# Reading an antibody interface with a Shouchella DUF2087 protein

The target is a DUF2087 domain-containing protein from Shouchella, possibly represented here by a single domain. Its binding site is mostly helical, with adjoining strand and loop residues, and sets a cluster of charged side chains beside a hydrophobic patch.

Target sequence: MKIGQLEKENIIRHFIGKDGRLKTIPAKFKKKLILLEHMLTGLEENIVYEEREINAHIQSFHDDFATIRRAWVETGFMERKEGRYTLVSPAKRPAFFNETN

Starting antibody Fv: VH: QVQLQQSGPRLVRPSQTLSLTCAISGDSVSALFVSWSWIRQSPSRGLEWLGRTYFRSSWSNDYAVSVKSRITVNPDTSRNQFTLQLNSVTPEDTALYYCARAPSEVLGEGGHGFDYWGQGTLVTVSS VL: QSALTQPASVSGSPGQSITISCTGTSSDPGKYSYWNWYQQHPDKAPKVLLYEAKKRASGVSSRFSGSKSGNTASLTISGLQAEDQADYHCSSLSDDDQYVFGGGTKLTVL

The two are predicted to dock like this:
Amino acid sequence: MKIGQLEKENIIRHFIGKDGRLKTIPAKFKKKLILLEHMLTGLEENIVYEEREINAHIQSFHDDFATIRRAWVETGFMERKEGRYTLVSPAKRPAFFNETN
Amino acid sequence: QVQLQQSGPRLVRPSQTLSLTCAISGDSVSALFVSWSWIRQSPSRGLEWLGRTYFRSSWSNDYAVSVKSRITVNPDTSRNQFTLQLNSVTPEDTALYYCARAPSEVLGEGGHGFDYWGQGTLVTVSS
Amino acid sequence: QSALTQPASVSGSPGQSITISCTGTSSDPGKYSYWNWYQQHPDKAPKVLLYEAKKRASGVSSRFSGSKSGNTASLTISGLQAEDQADYHCSSLSDDDQYVFGGGTKLTVL
Repeated sequence: MKIGQLEKENIIRHFIGKDGRLKTIPAKFKKKLILLEHMLTGLEENIVYEEREINAHIQSFHDDFATIRRAWVETGFMERKEGRYTLVSPAKRPAFFNETN
Repeated sequence: QVQLQQSGPRLVRPSQTLSLTCAISGDSVSALFVSWSWIRQSPSRGLEWLGRTYFRSSWSNDYAVSVKSRITVNPDTSRNQFTLQLNSVTPEDTALYYCARAPSEVLGEGGHGFDYWGQGTLVTVSS
Repeated sequence: QSALTQPASVSGSPGQSITISCTGTSSDPGKYSYWNWYQQHPDKAPKVLLYEAKKRASGVSSRFSGSKSGNTASLTISGLQAEDQADYHCSSLSDDDQYVFGGGTKLTVL
């Protein structure tokens, strides 16, 4: 999955406030993926997270944690098994974008 | 055009395993941003979702709490189908069983609604 | 017991409008999301009508509309026709990722 770095920064700047919080969830798929990826900041590969820990991490960005958590699973950014979550390494994620450079 | 064609036995004895197959045409069982579910319907309980399988980075499953200990839903990419296995059945598992597809909400065109359904298989659990 | 409550039956005459409700049993506004509606004629599989409370599925008449207020979704059928006589189901996705259905509503067209 590749997206131009300037495009990512512009979209993040538009939807993320100065406090680091998401103002609104974008409707368009490309913008949504960029923000979903951004909100993974601080999560680590090879750690198994409890759902409560994932919910708390999302709440630093947005109050509607169930929507974001579910979207992470549906996009392949995270895997869920038995109520526990792991971050999917970038190489294993589905390709979603045409390159924009 | 997506079509779901079900097959499997219609009579299962108590304590045995109920097994059904859903063959897919017009889509792939491994297609991104869709999931493949089993849903049953009875006069006493109405429609009841049982579980799903889907592929994102790897194959995953979600199961209804009520049947989680007895259910398995498996994809078969070589035959483009998915299956239901429900172990240790009782007469309460007698129902009309459907397979169904649901798109993900992340595409922004509606989500988690079952847009294509199989024809249904009435399974009776009885001695 | 269904997590979503629908009236067991509703009726109307041709040309009238009717509304079917679907209410979550939890008052928590975040408990249920992605409210969908289905029509089911006898001996047929359900057919999706509306996604996300109000988005019509492809090919569905504009006579079918939906709304949501709090934990209640509503399906409205205007210009009622004989072929609208069917069972109507709602579904939602709970915050623990369980798909849940209402008990269903039988619509009779008088």

Residues are numbered sequentially along each chain, not by an antibody convention. All complexes are modeled, so structures and binding outcomes alike are predictions rather than measurements.

Initially, the heavy chain covers the target's Phe29, Thr75 and Phe96 and directs two arginines toward its Glu74. Light-chain CDR-L3 meets target Arg69, Arg70 and Arg80. Each step tests a substitution against the reference, the best design so far, which stays unchanged unless a substitution is explicitly carried forward.

## 1. Heavy-chain E105I

Introducing E105I is predicted to lower binding sharply. In CDR-H3, Glu105 lies near target Glu74, so removing its negative charge might seem helpful. Yet the isoleucine variant cannot be placed reliably. Target Arg70 is also nearby, and the glutamate may suit these mixed charges better than a hydrocarbon does.

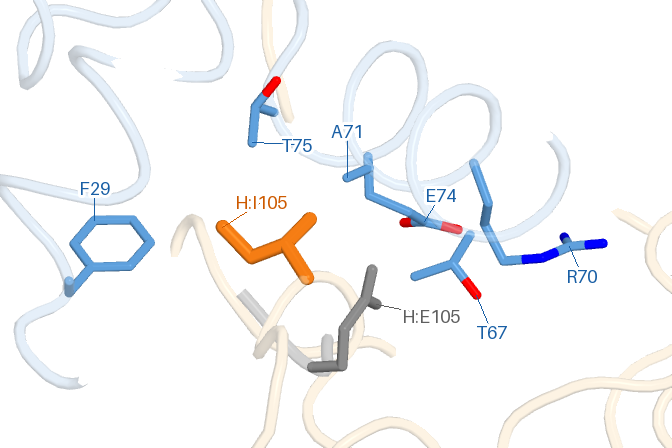
Heavy-chain E105I, with the old side chain gray, the new one orange, and target residues including Arg70 and Glu74 blue. Each close-up shows one of several predicted models, with close polar atoms joined by dashes; a bond that most other predictions lack is treated as absent in the text.

## 2. Heavy-chain S57F

With S57F introduced, predicted affinity falls. Ser57 in CDR-H2 hydrogen-bonds to target Glu79 and rests against target Val88. The variant's pose is uncertain, but phenylalanine cannot supply that hydrogen bond and may be too bulky here.

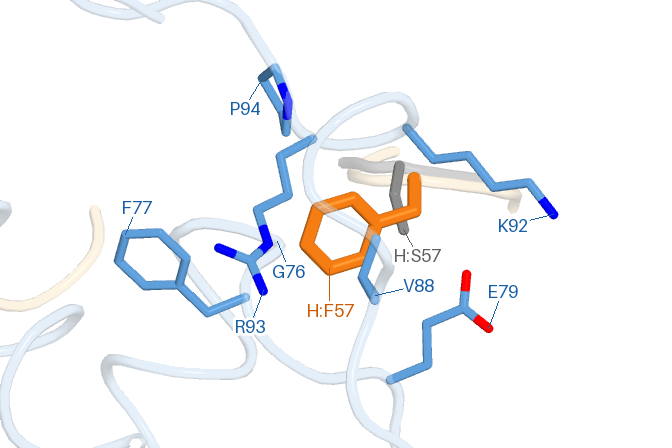
Heavy-chain S57F laid onto the reference pose, near target Glu79, Val88 and Pro94.

## 3. Heavy-chain Y54R

Compared with the reference, Y54R produces looser predicted binding. Tyr54 in CDR-H2 lies against target Val73, whereas the arginine variant has no dependable pose. A flexible, charged side chain is probably a poor replacement for a ring covering a nonpolar surface.

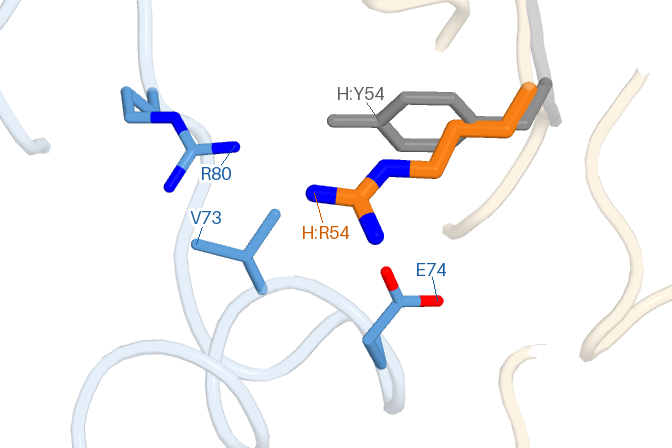
Heavy-chain Y54R laid onto the reference pose, with target Val73, Glu74 and Arg80.

## 4. Heavy-chain L32T

Introducing L32T is expected to leave binding about the same. Leu32 in CDR-H1 sits against target Pro94, while the smaller threonine only grazes target Phe96. The leucine's contact therefore seems to contribute little.

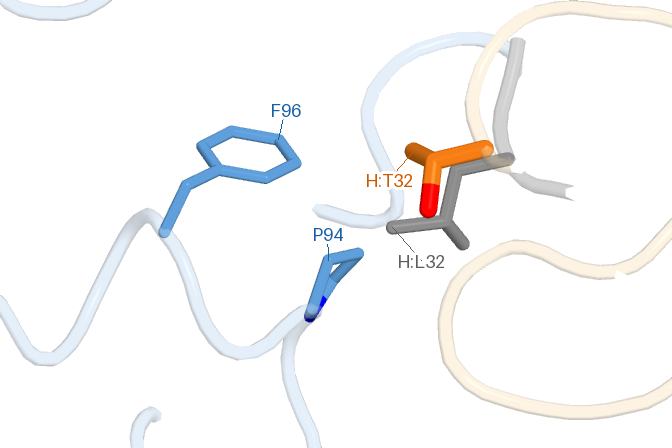
Heavy-chain L32T beside target Pro94 and Phe96.

## 5. Light-chain L93Y

With L93Y in place, computed affinity drops. Leu93 in CDR-L3 leans on target Arg70. Tyrosine's larger, rigid ring may crowd that arginine, although the variant's placement is too uncertain to show this.

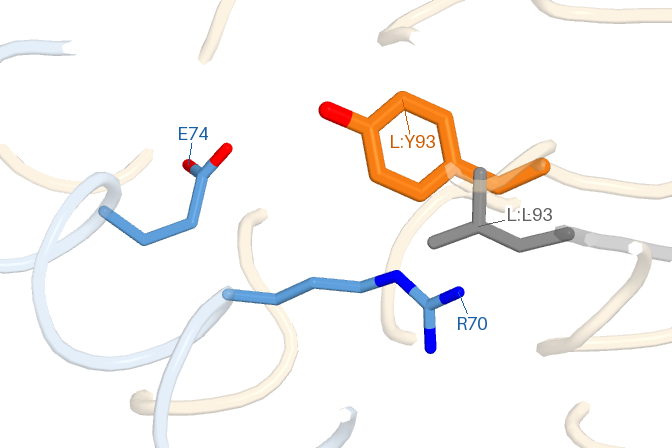
Light-chain L93Y with target Arg70 and Glu74.

## 6. Heavy-chain S104L

S104L gives weaker modeled binding than the reference. Both serine and leucine at this CDR-H3 position contact target Glu74, but their surroundings change. Heavy-chain Arg56 loses its salt bridge to that glutamate, and heavy-chain Leu32 and Ser57 lose packing contacts. New contacts from heavy-chain Arg56 and Leu107 apparently do not compensate, suggesting that extra bulk disturbs the local network.

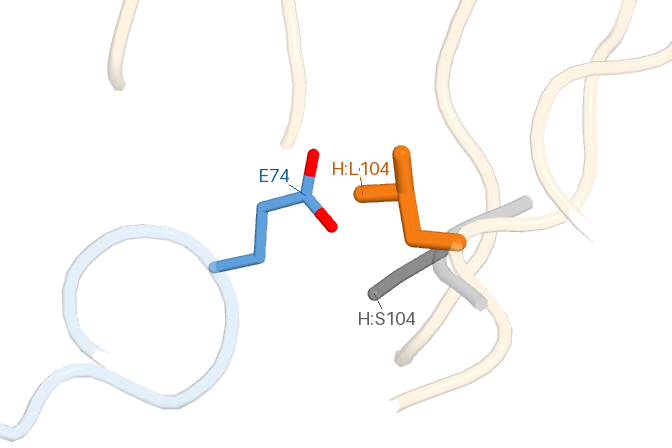
Heavy-chain S104L next to target Glu74.

## 7. Light-chain D95Y

Introducing D95Y leaves predicted binding essentially intact. This CDR-L3 residue hydrogen-bonds to target Arg69 through its backbone both before and after. A main-chain interaction can survive a very different side chain, which probably explains the tolerance.

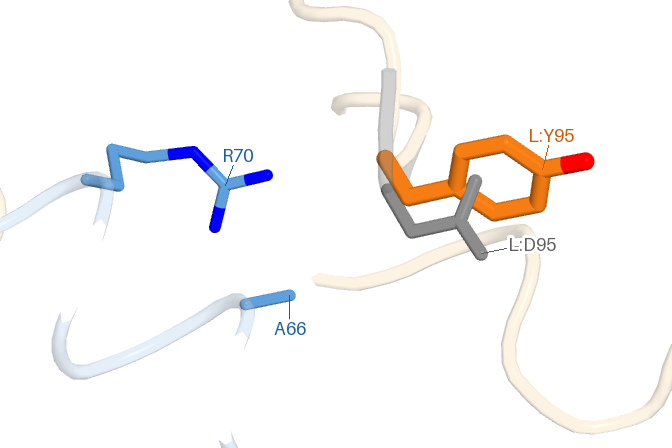
Light-chain D95Y near target Ala66 and Arg70.

## 8. Light-chain S33W

With S33W introduced, predicted affinity falls steeply. Ser33 in CDR-L1 only brushes target Arg70, and no reliable complex emerges with tryptophan. A light contact need not mean spare room: the large indole may simply not fit.

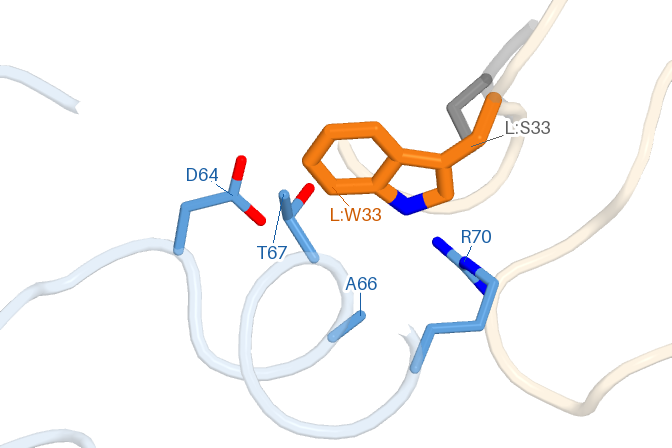
Light-chain S33W laid onto the reference pose, with target Asp64, Ala66, Thr67 and Arg70.

## 9. Light-chain L93Q

Relative to the reference, L93Q produces roughly equivalent predicted binding. Glutamine keeps leucine's packing against target Arg70 and adds a backbone hydrogen bond to it. Light-chain Lys31 also bonds to that arginine, and light-chain Asp96 forms a salt bridge with target Arg69, while heavy-chain Ser57 leaves target Val88. The added polar contacts may merely repay the cost of shedding water.

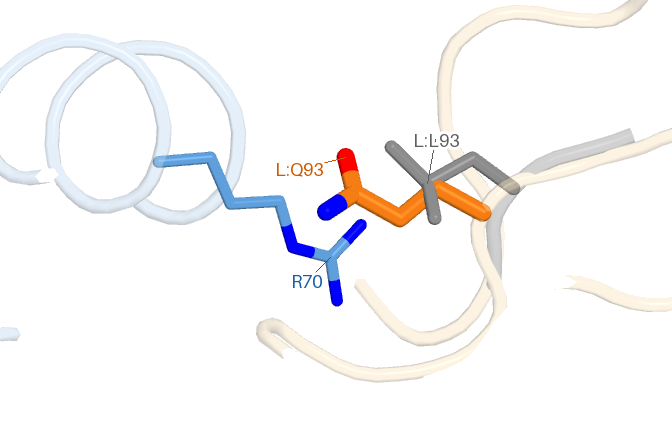
Light-chain L93Q beside target Arg70.

## 10. Heavy-chain V106M

Introducing V106M is predicted to leave binding much as it is. Val106 in CDR-H3 touches target Phe29, Ala71 and Thr75. Methionine trades the alanine contact for target Lys32 and Leu36 while keeping the others. Either hydrophobic side chain seems adequate for this patch.

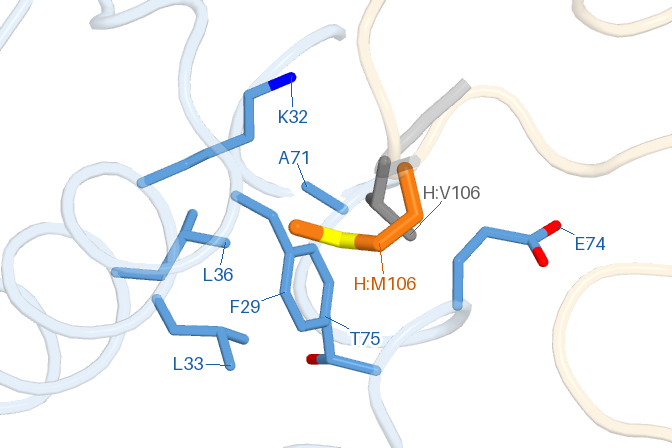
Heavy-chain V106M among target Phe29, Lys32, Leu36, Ala71 and Thr75.

## 11. Heavy-chain L107S

With L107S in place, computed affinity holds steady. Neither leucine nor serine at this CDR-H3 position makes a persistent target contact in these models, which is consistent with the lack of effect.

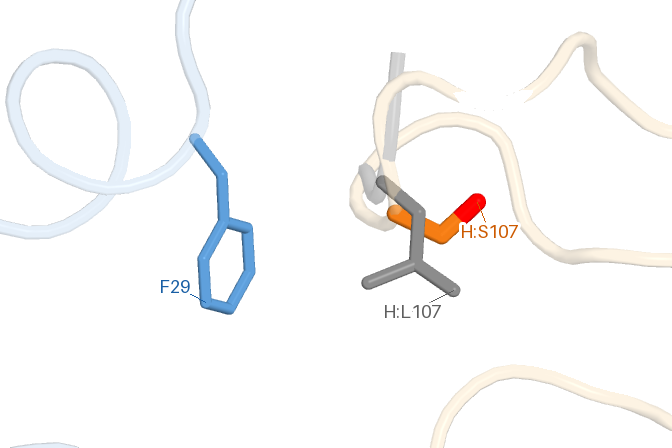
Heavy-chain L107S with target Phe29.

## 12. Heavy-chain H112Y

Compared with the reference, H112Y produces much tighter predicted binding. His112 in CDR-H3 only skims target Arg70 and Glu74. Tyrosine settles against the arginine, and light-chain Asp97 gains packing against it too. Aromatic rings pair well with arginine's flat, charged end, so the larger ring may help seat it between the chains. H112Y is carried forward into the new reference.

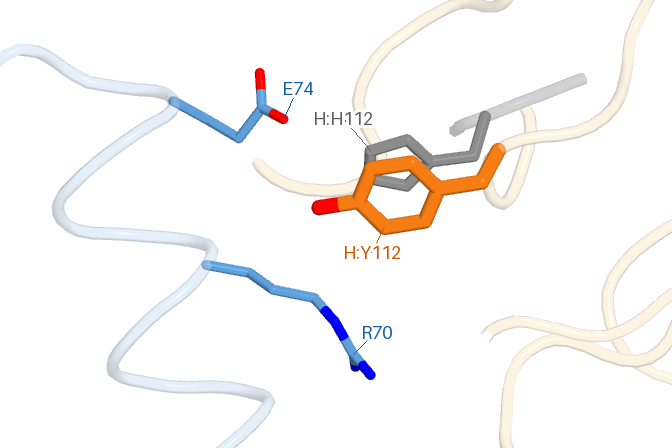
Heavy-chain H112Y beside target Arg70 and Glu74.

## 13. Heavy-chain Y54L

Introducing Y54L is expected to lower binding greatly. The ring that covers target Val73 is removed, and the variant cannot be positioned with confidence. Since arginine also fares poorly here, tyrosine's shape probably matters, and hydrophobicity alone seems insufficient.

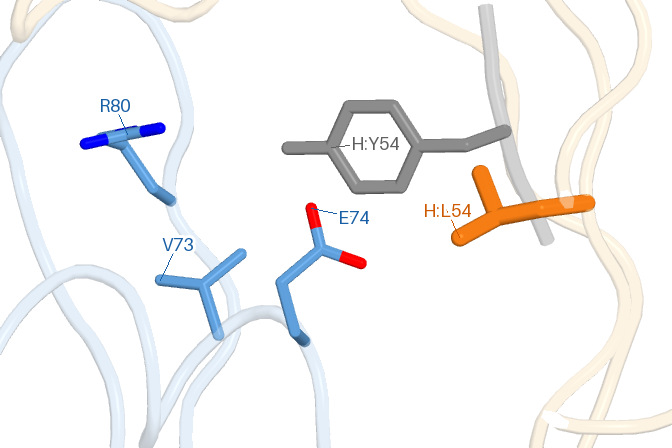
Heavy-chain Y54L with target Val73, Glu74 and Arg80.

## 14. Heavy-chain S104N

With S104N introduced, predicted affinity declines. Asparagine retains serine's packing against target Glu74 and even adds a hydrogen bond, so the contacts do not explain the loss. Together with S104L, the result suggests a preference for a small residue.

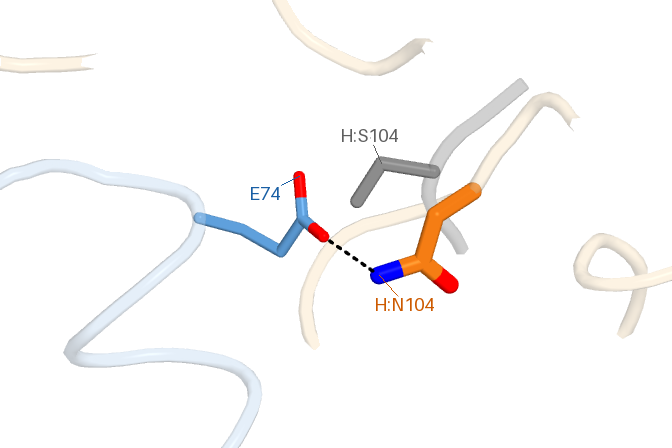
Heavy-chain S104N next to target Glu74.

## 15. Light-chain D97N

D97N yields looser modeled binding than the reference. Asp97 in CDR-L3 forms salt bridges with target Arg69, Arg70 and Arg80 and lies against the latter two. Neutral asparagine keeps only the Arg80 packing. Heavy-chain Glu109 gains a contact with target Phe29, but heavy-chain Leu32 and Val106 lose interactions. Reduced engagement of the arginine cluster is the likely cost.

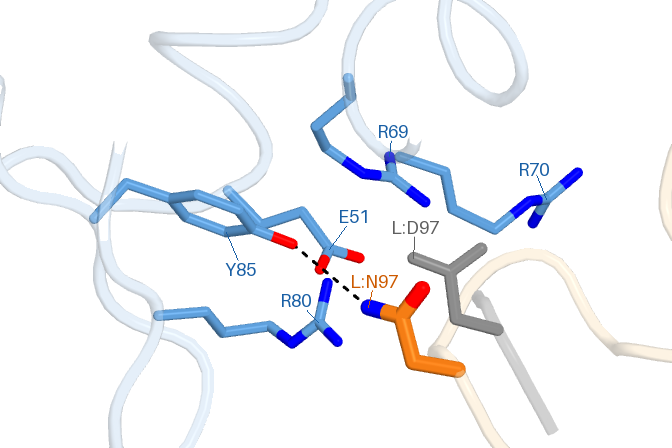
Light-chain D97N among target Glu51, Arg69, Arg70 and Arg80.

## 16. Light-chain S33Y

Introducing S33Y is predicted to weaken binding. In the current reference, Ser33 hydrogen-bonds to target Arg70. Tyrosine instead bonds to target Asp64 and rests on target Ala66. Considered alongside S33W, this suggests that a small residue beside the arginine serves better than a large aromatic one.

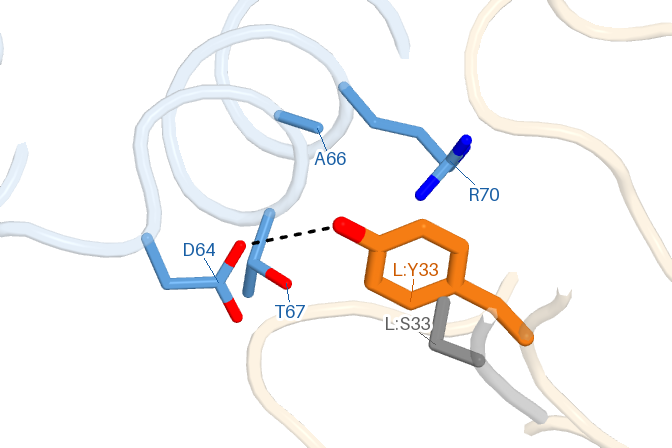
Light-chain S33Y with target Asp64, Ala66, Thr67 and Arg70.

## 17. Light-chain D97Y

With D97Y in place, computed affinity stays about level. Tyrosine gives up aspartate's salt bridges but, unlike asparagine, remains against both target Arg70 and Arg80. Heavy-chain Tyr112 also gains packing and a hydrogen bond with target Glu74. These interactions may offset the missing charge, so an acid is apparently not the only option here.

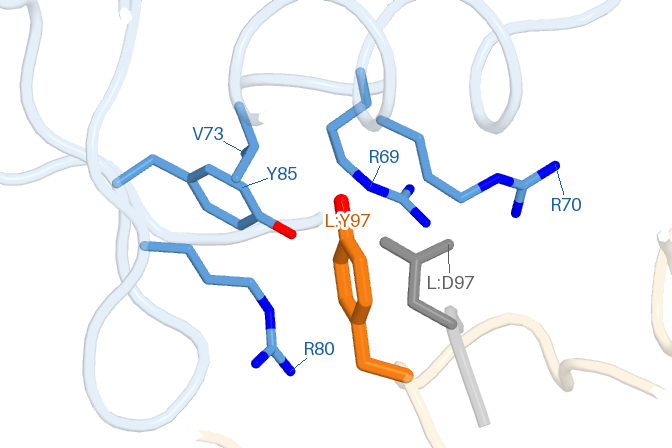
Light-chain D97Y among target Arg69, Arg70, Val73 and Arg80.

## 18. Light-chain P29V

Against the reference, P29V produces tighter predicted binding. Neither proline nor valine at this CDR-L1 position touches the target consistently. The changes appear in the heavy chain: Glu105 gains a salt bridge to target Arg70, Arg56 meets target Gly76, and Glu109 meets target Lys32, to which Val106 loses a backbone hydrogen bond. Replacing proline may relax the loop and let the Fv settle differently. P29V is carried forward.

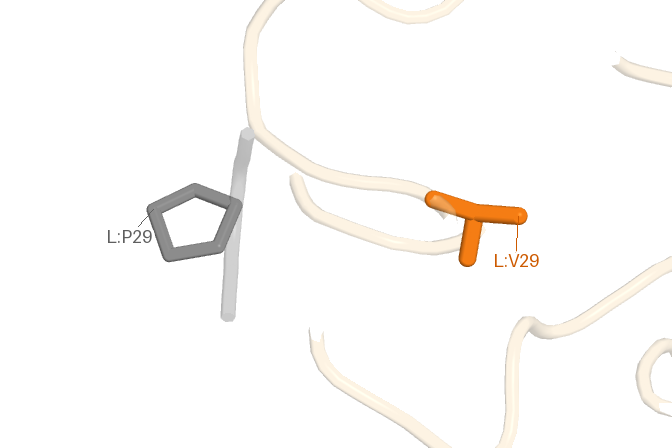
Light-chain P29V, with the previous binder laid onto the new pose and no target residue close enough to draw.

## The resulting design

The best design combines heavy-chain H112Y + light-chain P29V. It is predicted to bind far better than the starting antibody, and its interface is modeled with confidence.

Final sequence: VH: QVQLQQSGPRLVRPSQTLSLTCAISGDSVSALFVSWSWIRQSPSRGLEWLGRTYFRSSWSNDYAVSVKSRITVNPDTSRNQFTLQLNSVTPEDTALYYCARAPSEVLGEGGYGFDYWGQGTLVTVSS VL: QSALTQPASVSGSPGQSITISCTGTSSDVGKYSYWNWYQQHPDKAPKVLLYEAKKRASGVSSRFSGSKSGNTASLTISGLQAEDQADYHCSSLSDDDQYVFGGGTKLTVL

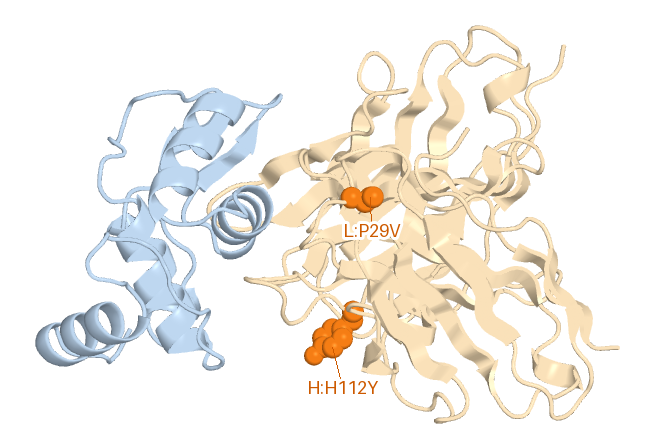
The whole final complex, with the target pale blue, the binder pale orange, and the side chains that differ from the start as orange spheres.

## What this target wants from a binder

The predictions favor surrounding target Arg70 with both packing and complementary charge. Tyrosine at heavy-chain 112 gives the largest gain, although its contact with that arginine is not prominent in the final model. Glutamate is preferred to isoleucine at heavy-chain 105. Light-chain 97 accepts aspartate or tyrosine, but fares worse with asparagine, while light-chain 93 accepts leucine or glutamine, but fares worse with tyrosine.

Around target Val73, Glu74 and Glu79, the models favor tyrosine at heavy-chain 54 and small serines at heavy-chain 57 and 104. Heavy-chain Arg52 and Arg56 supply salt bridges to target Glu74, though neither is varied here.

On the hydrophobic patch, heavy-chain Phe33, also unvaried, works alongside valine or methionine at heavy-chain 106. Heavy-chain Leu107 makes broad contact in the final model, including target Ile25, Leu36 and Ile68, so its earlier tolerance of serine may no longer hold.

Away from direct contact, the predictions favor valine over proline at light-chain 29. They argue against enlarging the serines at heavy-chain 57 and 104 or light-chain 33, removing the ring at heavy-chain 54, and assuming that an extra hydrogen bond will tighten binding.